The starting design is a 79-residue helical minibinder directed at a ComF family protein from Thermodesulfobacteriales.

Target: MNSWLWWLKTLRRAVEAFFFPVRCLACGQWTEKGPVCKDCYEKLPWNRKSCPVCARPYPPEVPPHPCGDCLQPRAFDRVIAPLRYEPPVSEWLQGLKFREDFVLARDLAVLLKEALAKEGPFDLVIPVPLSPKRRRTRGFNQAALLARWAFGGFEEILARRRETLPQSELPARERRRNVRGAFGLRKPQDLSGKHILLVDDIFTTGATAEECARVLKRAGALRVTVAVVARA

Starting design: MRRFYRHLAAARRNPGDPEMMYGLFNEFYKLEFFAMDLNNRRKRAREDGGSAEEFEEIARQRARFREGFAQVEEFVRQR

The two are predicted to dock like this:
Amino acid sequence: MNSWLWWLKTLRRAVEAFFFPVRCLACGQWTEKGPVCKDCYEKLPWNRKSCPVCARPYPPEVPPHPCGDCLQPRAFDRVIAPLRYEPPVSEWLQGLKFREDFVLARDLAVLLKEALAKEGPFDLVIPVPLSPKRRRTRGFNQAALLARWAFGGFEEILARRRETLPQSELPARERRRNVRGAFGLRKPQDLSGKHILLVDDIFTTGATAEECARVLKRAGALRVTVAVVARA
Amino acid sequence: MRRFYRHLAAARRNPGDPEMMYGLFNEFYKLEFFAMDLNNRRKRAREDGGSAEEFEEIARQRARFREGFAQVEEFVRQR
Repeated sequence: MNSWLWWLKTLRRAVEAFFFPVRCLACGQWTEKGPVCKDCYEKLPWNRKSCPVCARPYPPEVPPHPCGDCLQPRAFDRVIAPLRYEPPVSEWLQGLKFREDFVLARDLAVLLKEALAKEGPFDLVIPVPLSPKRRRTRGFNQAALLARWAFGGFEEILARRRETLPQSELPARERRRNVRGAFGLRKPQDLSGKHILLVDDIFTTGATAEECARVLKRAGALRVTVAVVARA
Repeated sequence: MRRFYRHLAAARRNPGDPEMMYGLFNEFYKLEFFAMDLNNRRKRAREDGGSAEEFEEIARQRARFREGFAQVEEFVRQR
């Protein structure tokens, strides 16, 4: 259909072949393949044992079970978070938020794509939106960038209606109040029967994901699966 | 586009310099992201009955991005 898209995909493959090998994201040594060398890949803080609903990390010896927070109904149905929010991953995600590091975003998206390889299908891929202020100052939405690279594209269905305090600066209880009413649909539409993949970079308390999922569910969404790079 | 061409020039002058290559690679991915965003804008404008002025602006931006991509394509082929 679109020769422009075909040309860009072809060019990207040529660029990637030209720029390999690249440096490992974790240790800086050259890699033959992928953004993380074999040794560092094995040492990443993988979220292997976790709450089956919100992906809250558990120690390796704990059988997976719903955590206390997920004994209450959640607006989202499931969170997929391949990594724990620990070094080096925490440092990568901080860098993504505060720098224009598109190579880093592509590299993190590879890890996210792998985590969702056996999931879906999804009817819509929706990034958590930036506030209007951050869109002007940052110039890009890291969640949209991750969605684009990991899942091939996204739909801008959600809008953020007000500024909120950074979630990391608030106690967990206040984080839910901080985001209440902050999100809505960009324009009215019916999402009846849709399976939605909601994309963000990090899941902490889930207040942002909860509010986004609530908006989508009120519009008729059947399922909302949340995909993030890391669970805090 | 000014940062893109600055990095392209630096990469041409310093072939094989890892930092110059990373800079160009990063600017390439940035352009690709915004080119896809431009494609989404065109799709929405078509669905919403956008003005001729809006489509012409989109076309001008696409031409600018296309020129940048052609320069990267040439750079890659020379290596």

The binder's second helix runs across the target, setting Phe25 and Phe28 against target Val15, Asn26 against the backbone of target residues 100, 102 and 103, and Glu32 beside target Arg12. Its third helix covers a hydrophobic stretch of the target from Trp4 to Phe18.

All structures and outcomes here are computed, and none has been confirmed by experiment. Each design makes replacements in the template, the best binder so far, and is compared with it.

## Design 1

If I introduce Phe25→Trp, does predicted binding go down?

Result: No, it holds steady, and the template stays. On helix 2, tryptophan keeps target Phe19 and Val103 but loses Val15 and Glu16. The larger ring brings no evident advantage.

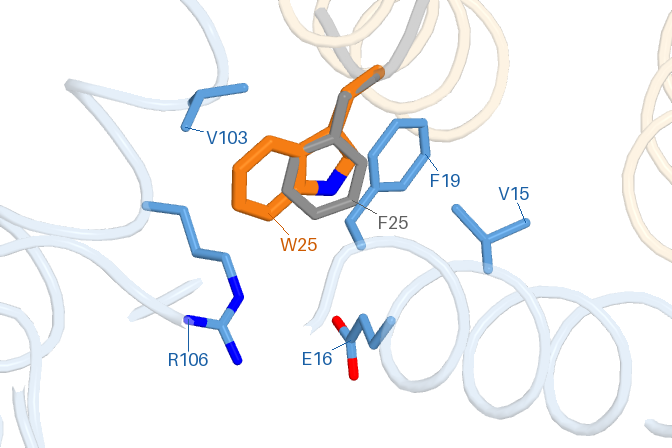
Phe25→Trp, with the old side chain gray, the new one orange, and target residues including Val15, Phe19 and Val103 blue. These views use one predicted model apiece and draw its polar contacts as dashes; the discussion ignores those that don't recur across predictions.

## Design 2

Is Leu24→Gln + Phe25→Trp + Val76→Glu likely to harm binding?

Result: Yes, it is predicted to be harmful. No reliable bound arrangement emerges. Since Trp25 was tolerated alone, suspicion falls on the polar replacements, particularly the charge where Val76 met target Ala14, Val15 and Phe18.

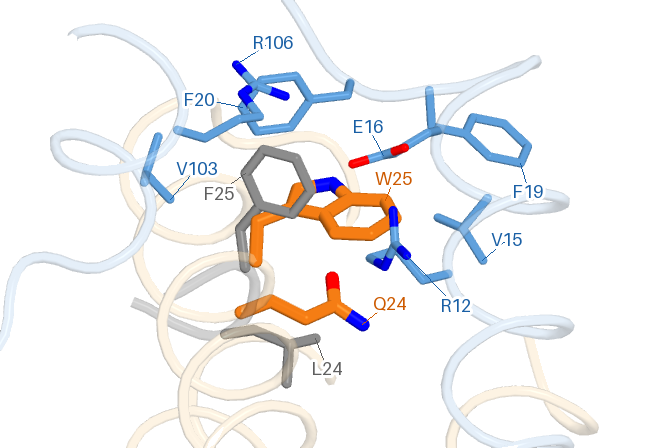
Leu24→Gln and Phe25→Trp near target Val15, Phe19 and Phe20.

## Design 3

Does Met36→Asp + Phe65→Ala strengthen, weaken or preserve binding?

Result: It strengthens binding, by this prediction, and becomes the template. On helix 2, Met36 lay against target Leu5 and Arg148; aspartate forms a salt bridge with that arginine. Charge pairing plausibly helps, but its effect cannot be separated from trimming Phe65, which only grazed target Trp4.

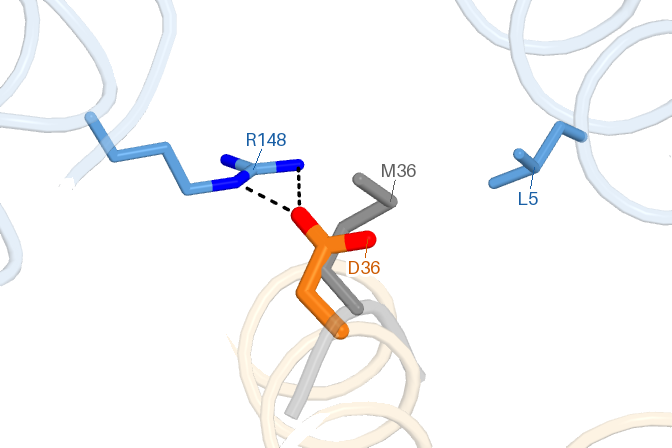
Met36→Asp with target Leu5 and Arg148.

## Design 4

Would swapping the template for Glu32→Ser + Phe33→Ala + Gly50→Ala improve our binder?

Result: No, a setback is predicted. Ser32 hydrogen-bonds to target Arg12 but cannot reproduce glutamate's salt bridges to Arg12 and Arg148. Ala33 gives up the ring's packing around target Phe102 and Leu145, while loop position 50 stays off the interface. Either helix 2 loss could matter.

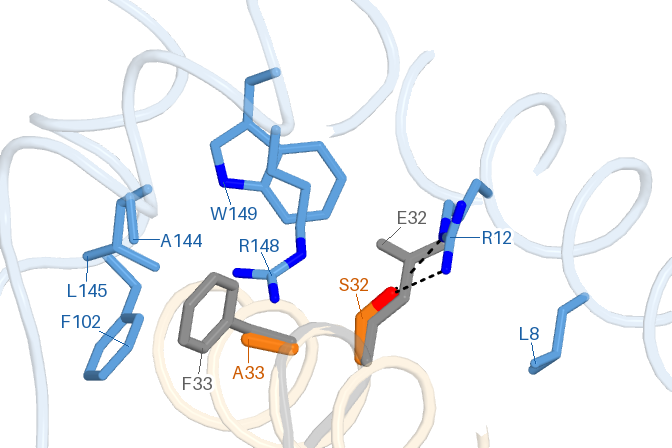
Glu32→Ser and Phe33→Ala among target Arg12, Phe102, Leu145 and Arg148.

## Design 5

If I introduce Phe28→Leu + Glu32→Val, does predicted binding go down?

Result: Yes, it drops sharply. The binder can no longer be placed with confidence. Valine cannot pair with the target's arginines, and leucine may cover target Leu11, Arg12 and Val15 less well than Phe28 did.

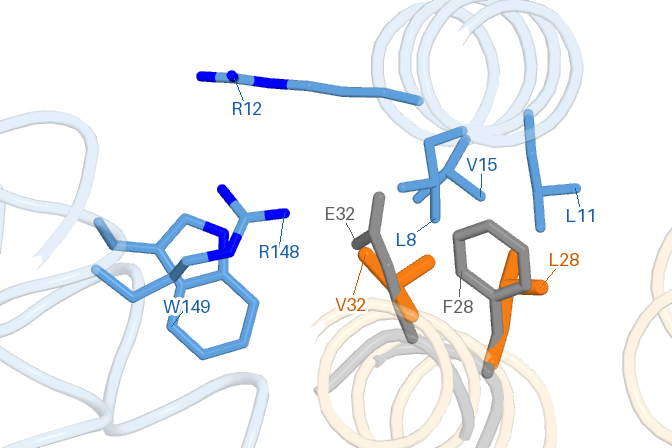
Phe28→Leu and Glu32→Val near target Leu11, Arg12, Val15 and Arg148.

## Design 6

Is Lys30→Arg + Asn39→Asp likely to harm binding?

Result: No, it is predicted to be neutral, and neither replacement is kept. Arg30 preserves lysine's salt bridge to target Glu100 and its contact with Phe102. Farther along helix 2, position 39 only brushes the target before and after.

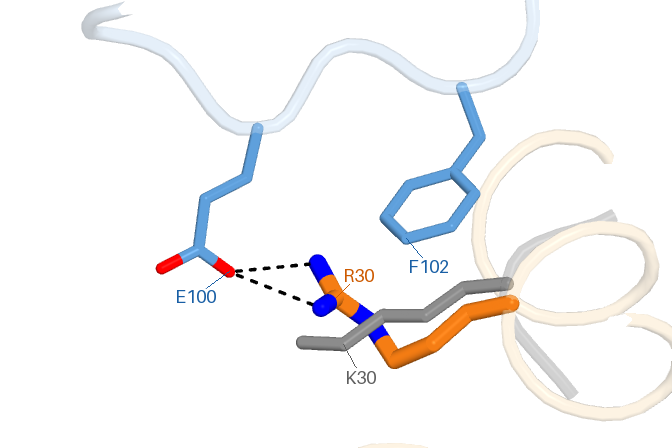
Lys30→Arg with target Glu100 and Phe102.

## Design 7

Does Phe33→Ala + Arg66→Glu strengthen, weaken or preserve binding?

Result: It preserves binding, as modelled, leaving the template unchanged. Ala33 loses most of the ring's contacts, while Glu66 on helix 3 still rests against target Trp4 and Trp7. Phe33 seems more dispensable than it looks, which points toward Glu32→Ser as the problem in design 4.

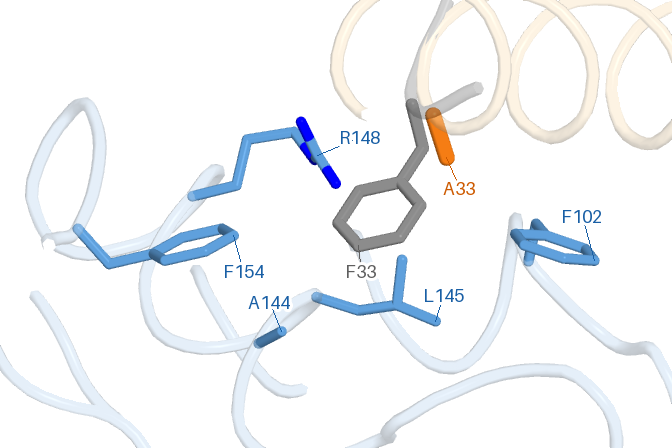
Phe33→Ala beside target Phe102, Leu145, Arg148 and Phe154.

## Design 8

Would swapping the template for Asn40→Arg improve our binder?

Result: Yes, an improvement is predicted, and Arg40 joins the template. Asparagine scarcely reached target Phe154 and Glu156. Arginine lies against Phe154 and hydrogen-bonds to its backbone, suggesting that a longer donor spans the gap from helix 2 to this target loop.

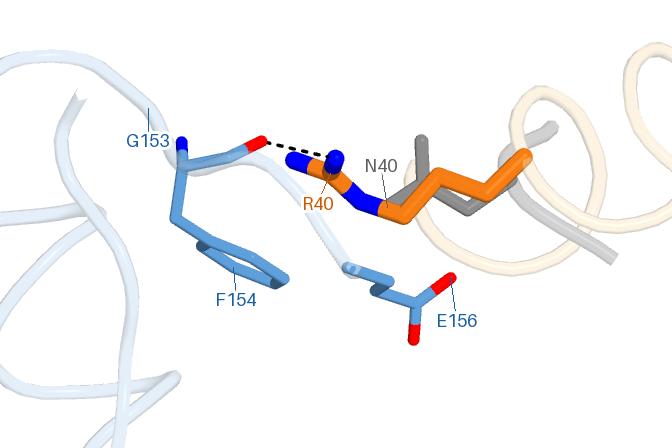
Asn40→Arg with target Gly153, Phe154 and Glu156.

## Design 9

If I introduce Asn26→Leu + Asn39→Phe + Arg44→Tyr, does predicted binding go down?

Result: Yes, it falls steeply. Leu26 still touches the target but lacks the amide that hydrogen-bonded to the backbone of Glu100, Phe102 and Val103. Tyr44 trades a salt bridge with target Glu156 for hydrogen bonds, and Phe39 finds no lasting partner. Leaving backbone groups unsatisfied is a likely cost, though Leu26 is not tested alone.

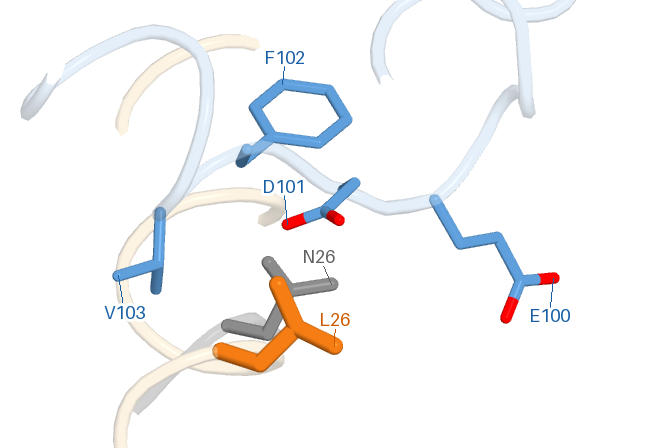
Asn26→Leu against target Glu100, Asp101, Phe102 and Val103.

## Design 10

Is Phe33→Ala + Asn39→Glu likely to harm binding?

Result: No, the expected effect is neutral, and the template stands. Ala33 keeps target Phe102 and meets Phe140 but loses Ala144, Leu145 and Arg148. Glu39 gains a hydrogen bond to target Trp4. These changes may cancel, or each may matter little.

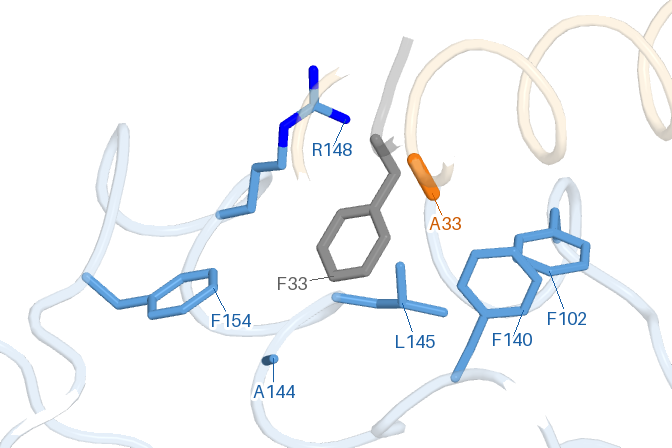
Phe33→Ala near target Phe102, Phe140 and Leu145.

## Design 11

Does Arg66→Met + Phe75→Tyr strengthen, weaken or preserve binding?

Result: It preserves computed binding and is not carried forward. On helix 3, Met66 keeps target Trp4 but loses Trp7, and Tyr75 meets target Phe18 as phenylalanine did. Position 66 apparently needs no positive charge.

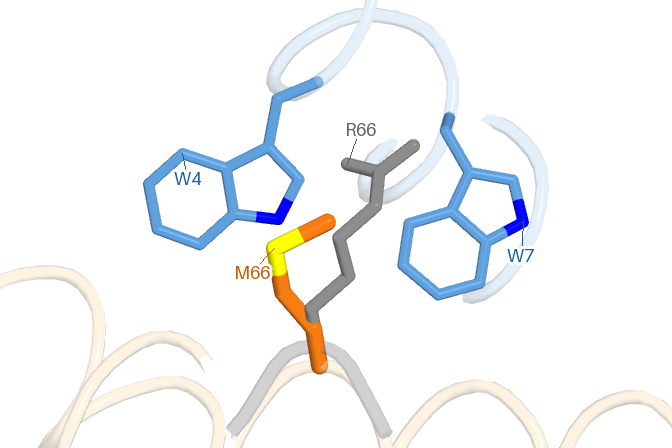
Arg66→Met with target Trp4 and Trp7.

## Design 12

Would swapping the template for Phe28→Trp + Val72→Tyr improve our binder?

Result: No, it is a predicted setback. Trp28 exchanges target Val15 for Leu8, and Tyr72, like valine, only skims Val15. Elsewhere, helix 3 loses contacts with target Trp7, Ala14 and Phe18, so the added bulk may disturb its seating.

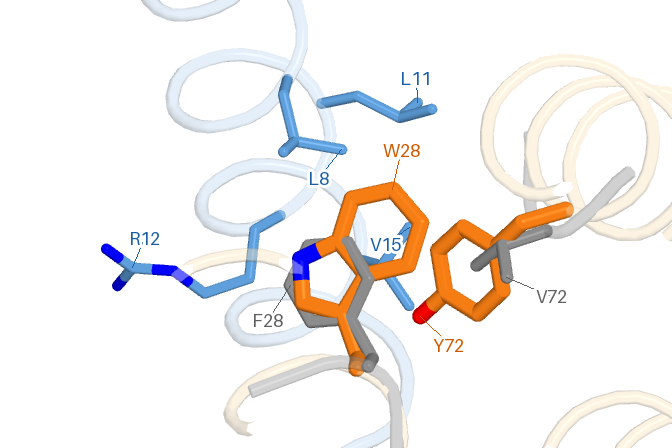
Phe28→Trp and Val72→Tyr along target Leu8, Leu11, Arg12 and Val15.

## Design 13

If I introduce Phe33→Ala + Arg62→Glu + Arg79→His, does predicted binding go down?

Result: No, it stays about level, and the template is retained. Ala33 again sheds packing without evident cost. Glu62 still meets target Trp4, and terminal His79 still meets target Phe18, so neither contact seems to require arginine.

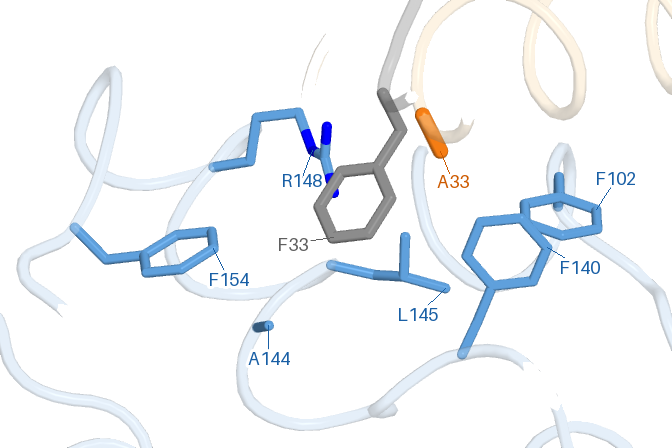
Phe33→Ala among target Phe102, Leu145 and Arg148.

## Design 14

Is Arg40→Trp + Arg66→Ile + Arg79→Trp likely to harm binding?

Result: Yes, weaker binding is expected. Trp40 loses the backbone hydrogen bond to target Phe154 and hardly reaches that loop. Ile66 loses target Trp7, as the tolerated methionine did, and Trp79 retains target Phe18. Removing Arg40 is therefore the likeliest cause.

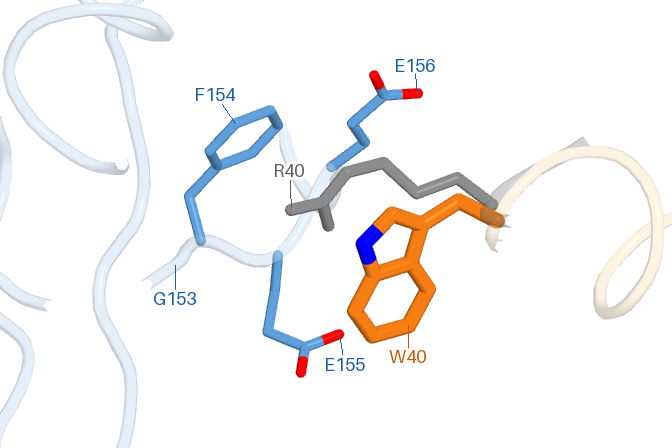
Arg40→Trp beside target Phe154, Glu155 and Glu156.

## Design 15

Does Tyr22→Phe + Phe25→Val + Glu73→Val strengthen, weaken or preserve binding?

Result: It preserves binding, by this prediction, and the template stays. Positions 22 and 73 lose hydrogen bonds to target Asp101 and Trp7, respectively, and Val25 keeps only target Phe19. The contacts do not explain why these losses cost so little.

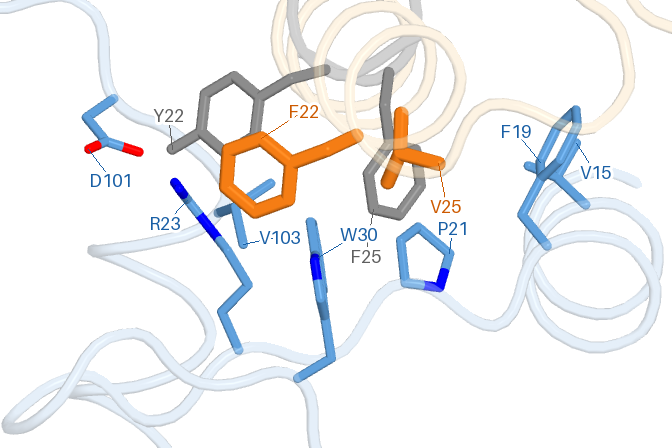
Tyr22→Phe and Phe25→Val near target Phe19, Pro21, Asp101 and Val103.

## Design 16

Would swapping the template for Phe69→Ile improve our binder?

Result: No, it is predicted to be a lateral change and is not kept. On helix 3, isoleucine retains target Trp4, Trp7 and Leu8 while losing Leu11. A branched hydrophobic side chain seems to serve about as well as a ring.

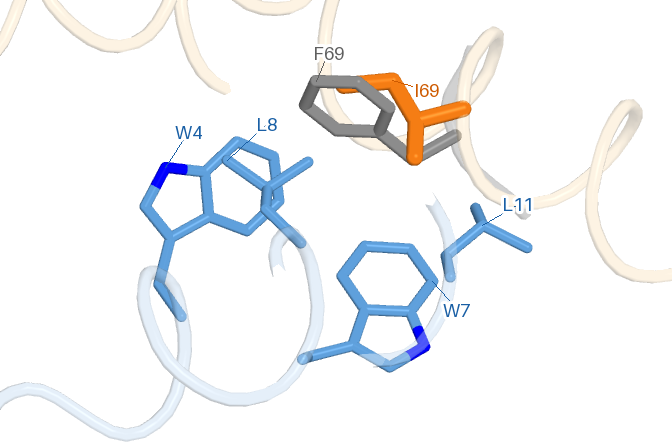
Phe69→Ile with target Trp4, Trp7, Leu8 and Leu11.

## Design 17

If I introduce Met20→Val + Leu24→Phe + Lys30→Arg, does predicted binding go down?

Result: No, it goes up, and all three helix 2 replacements are kept. Phe24 reaches target Val15, whereas leucine had no stable contact. Val20 stays off the interface, and Arg30 maintains the salt bridge to target Glu100. Since Arg30 also appeared in neutral design 6, added hydrophobic cover from Phe24 is the likeliest contributor, though no design isolates it.

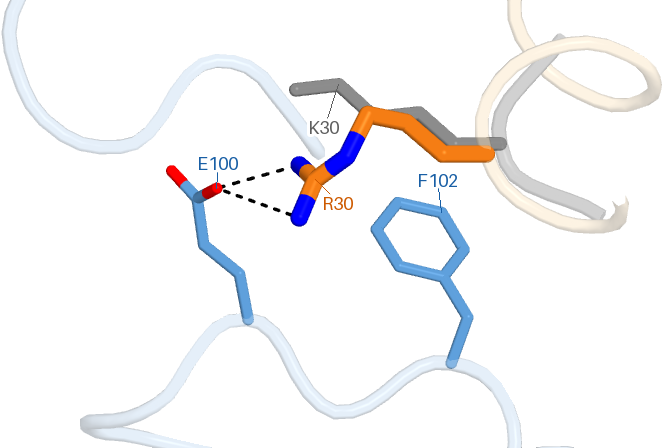
Lys30→Arg beside target Glu100 and Phe102.

## What the predictions favor

Design 17 is the best overall, ranking far above the start with a confidently predicted interface. It carries Met20→Val + Leu24→Phe + Lys30→Arg + Met36→Asp + Asn40→Arg + Phe65→Ala.

Final sequence: MRRFYRHLAAARRNPGDPEVMYGFFNEFYRLEFFADDLNRRRKRAREDGGSAEEFEEIARQRARAREGFAQVEEFVRQR

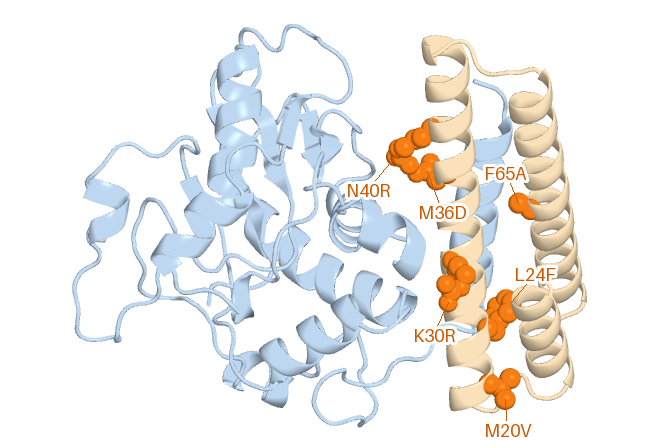
The final complex, with the target pale blue, the binder pale orange, and side chains that differ from the start as orange spheres.

The predictions favor an interface carried by binder helix 2. They favor acids at 32 and 36 facing target Arg12 and Arg148, and side chains that hydrogen-bond to the target's backbone: asparagine at 26 and arginine at 40. Phenylalanines at 24 and 28 suit the hydrophobic surface around target Val15, with valines at 72 and 76 alongside. Of these preferences, only Arg40 is isolated by a single replacement; the rest are inferred from combinations.

Binder positions 25, 33, 66 and 69 tolerate change despite their contacts, and position 30 accepts lysine or arginine opposite target Glu100. The predictions disfavor combinations that remove the acid at 32, put hydrophobic residues at 26 or 40, enlarge 28 and 72 together, or make 24 and 76 polar.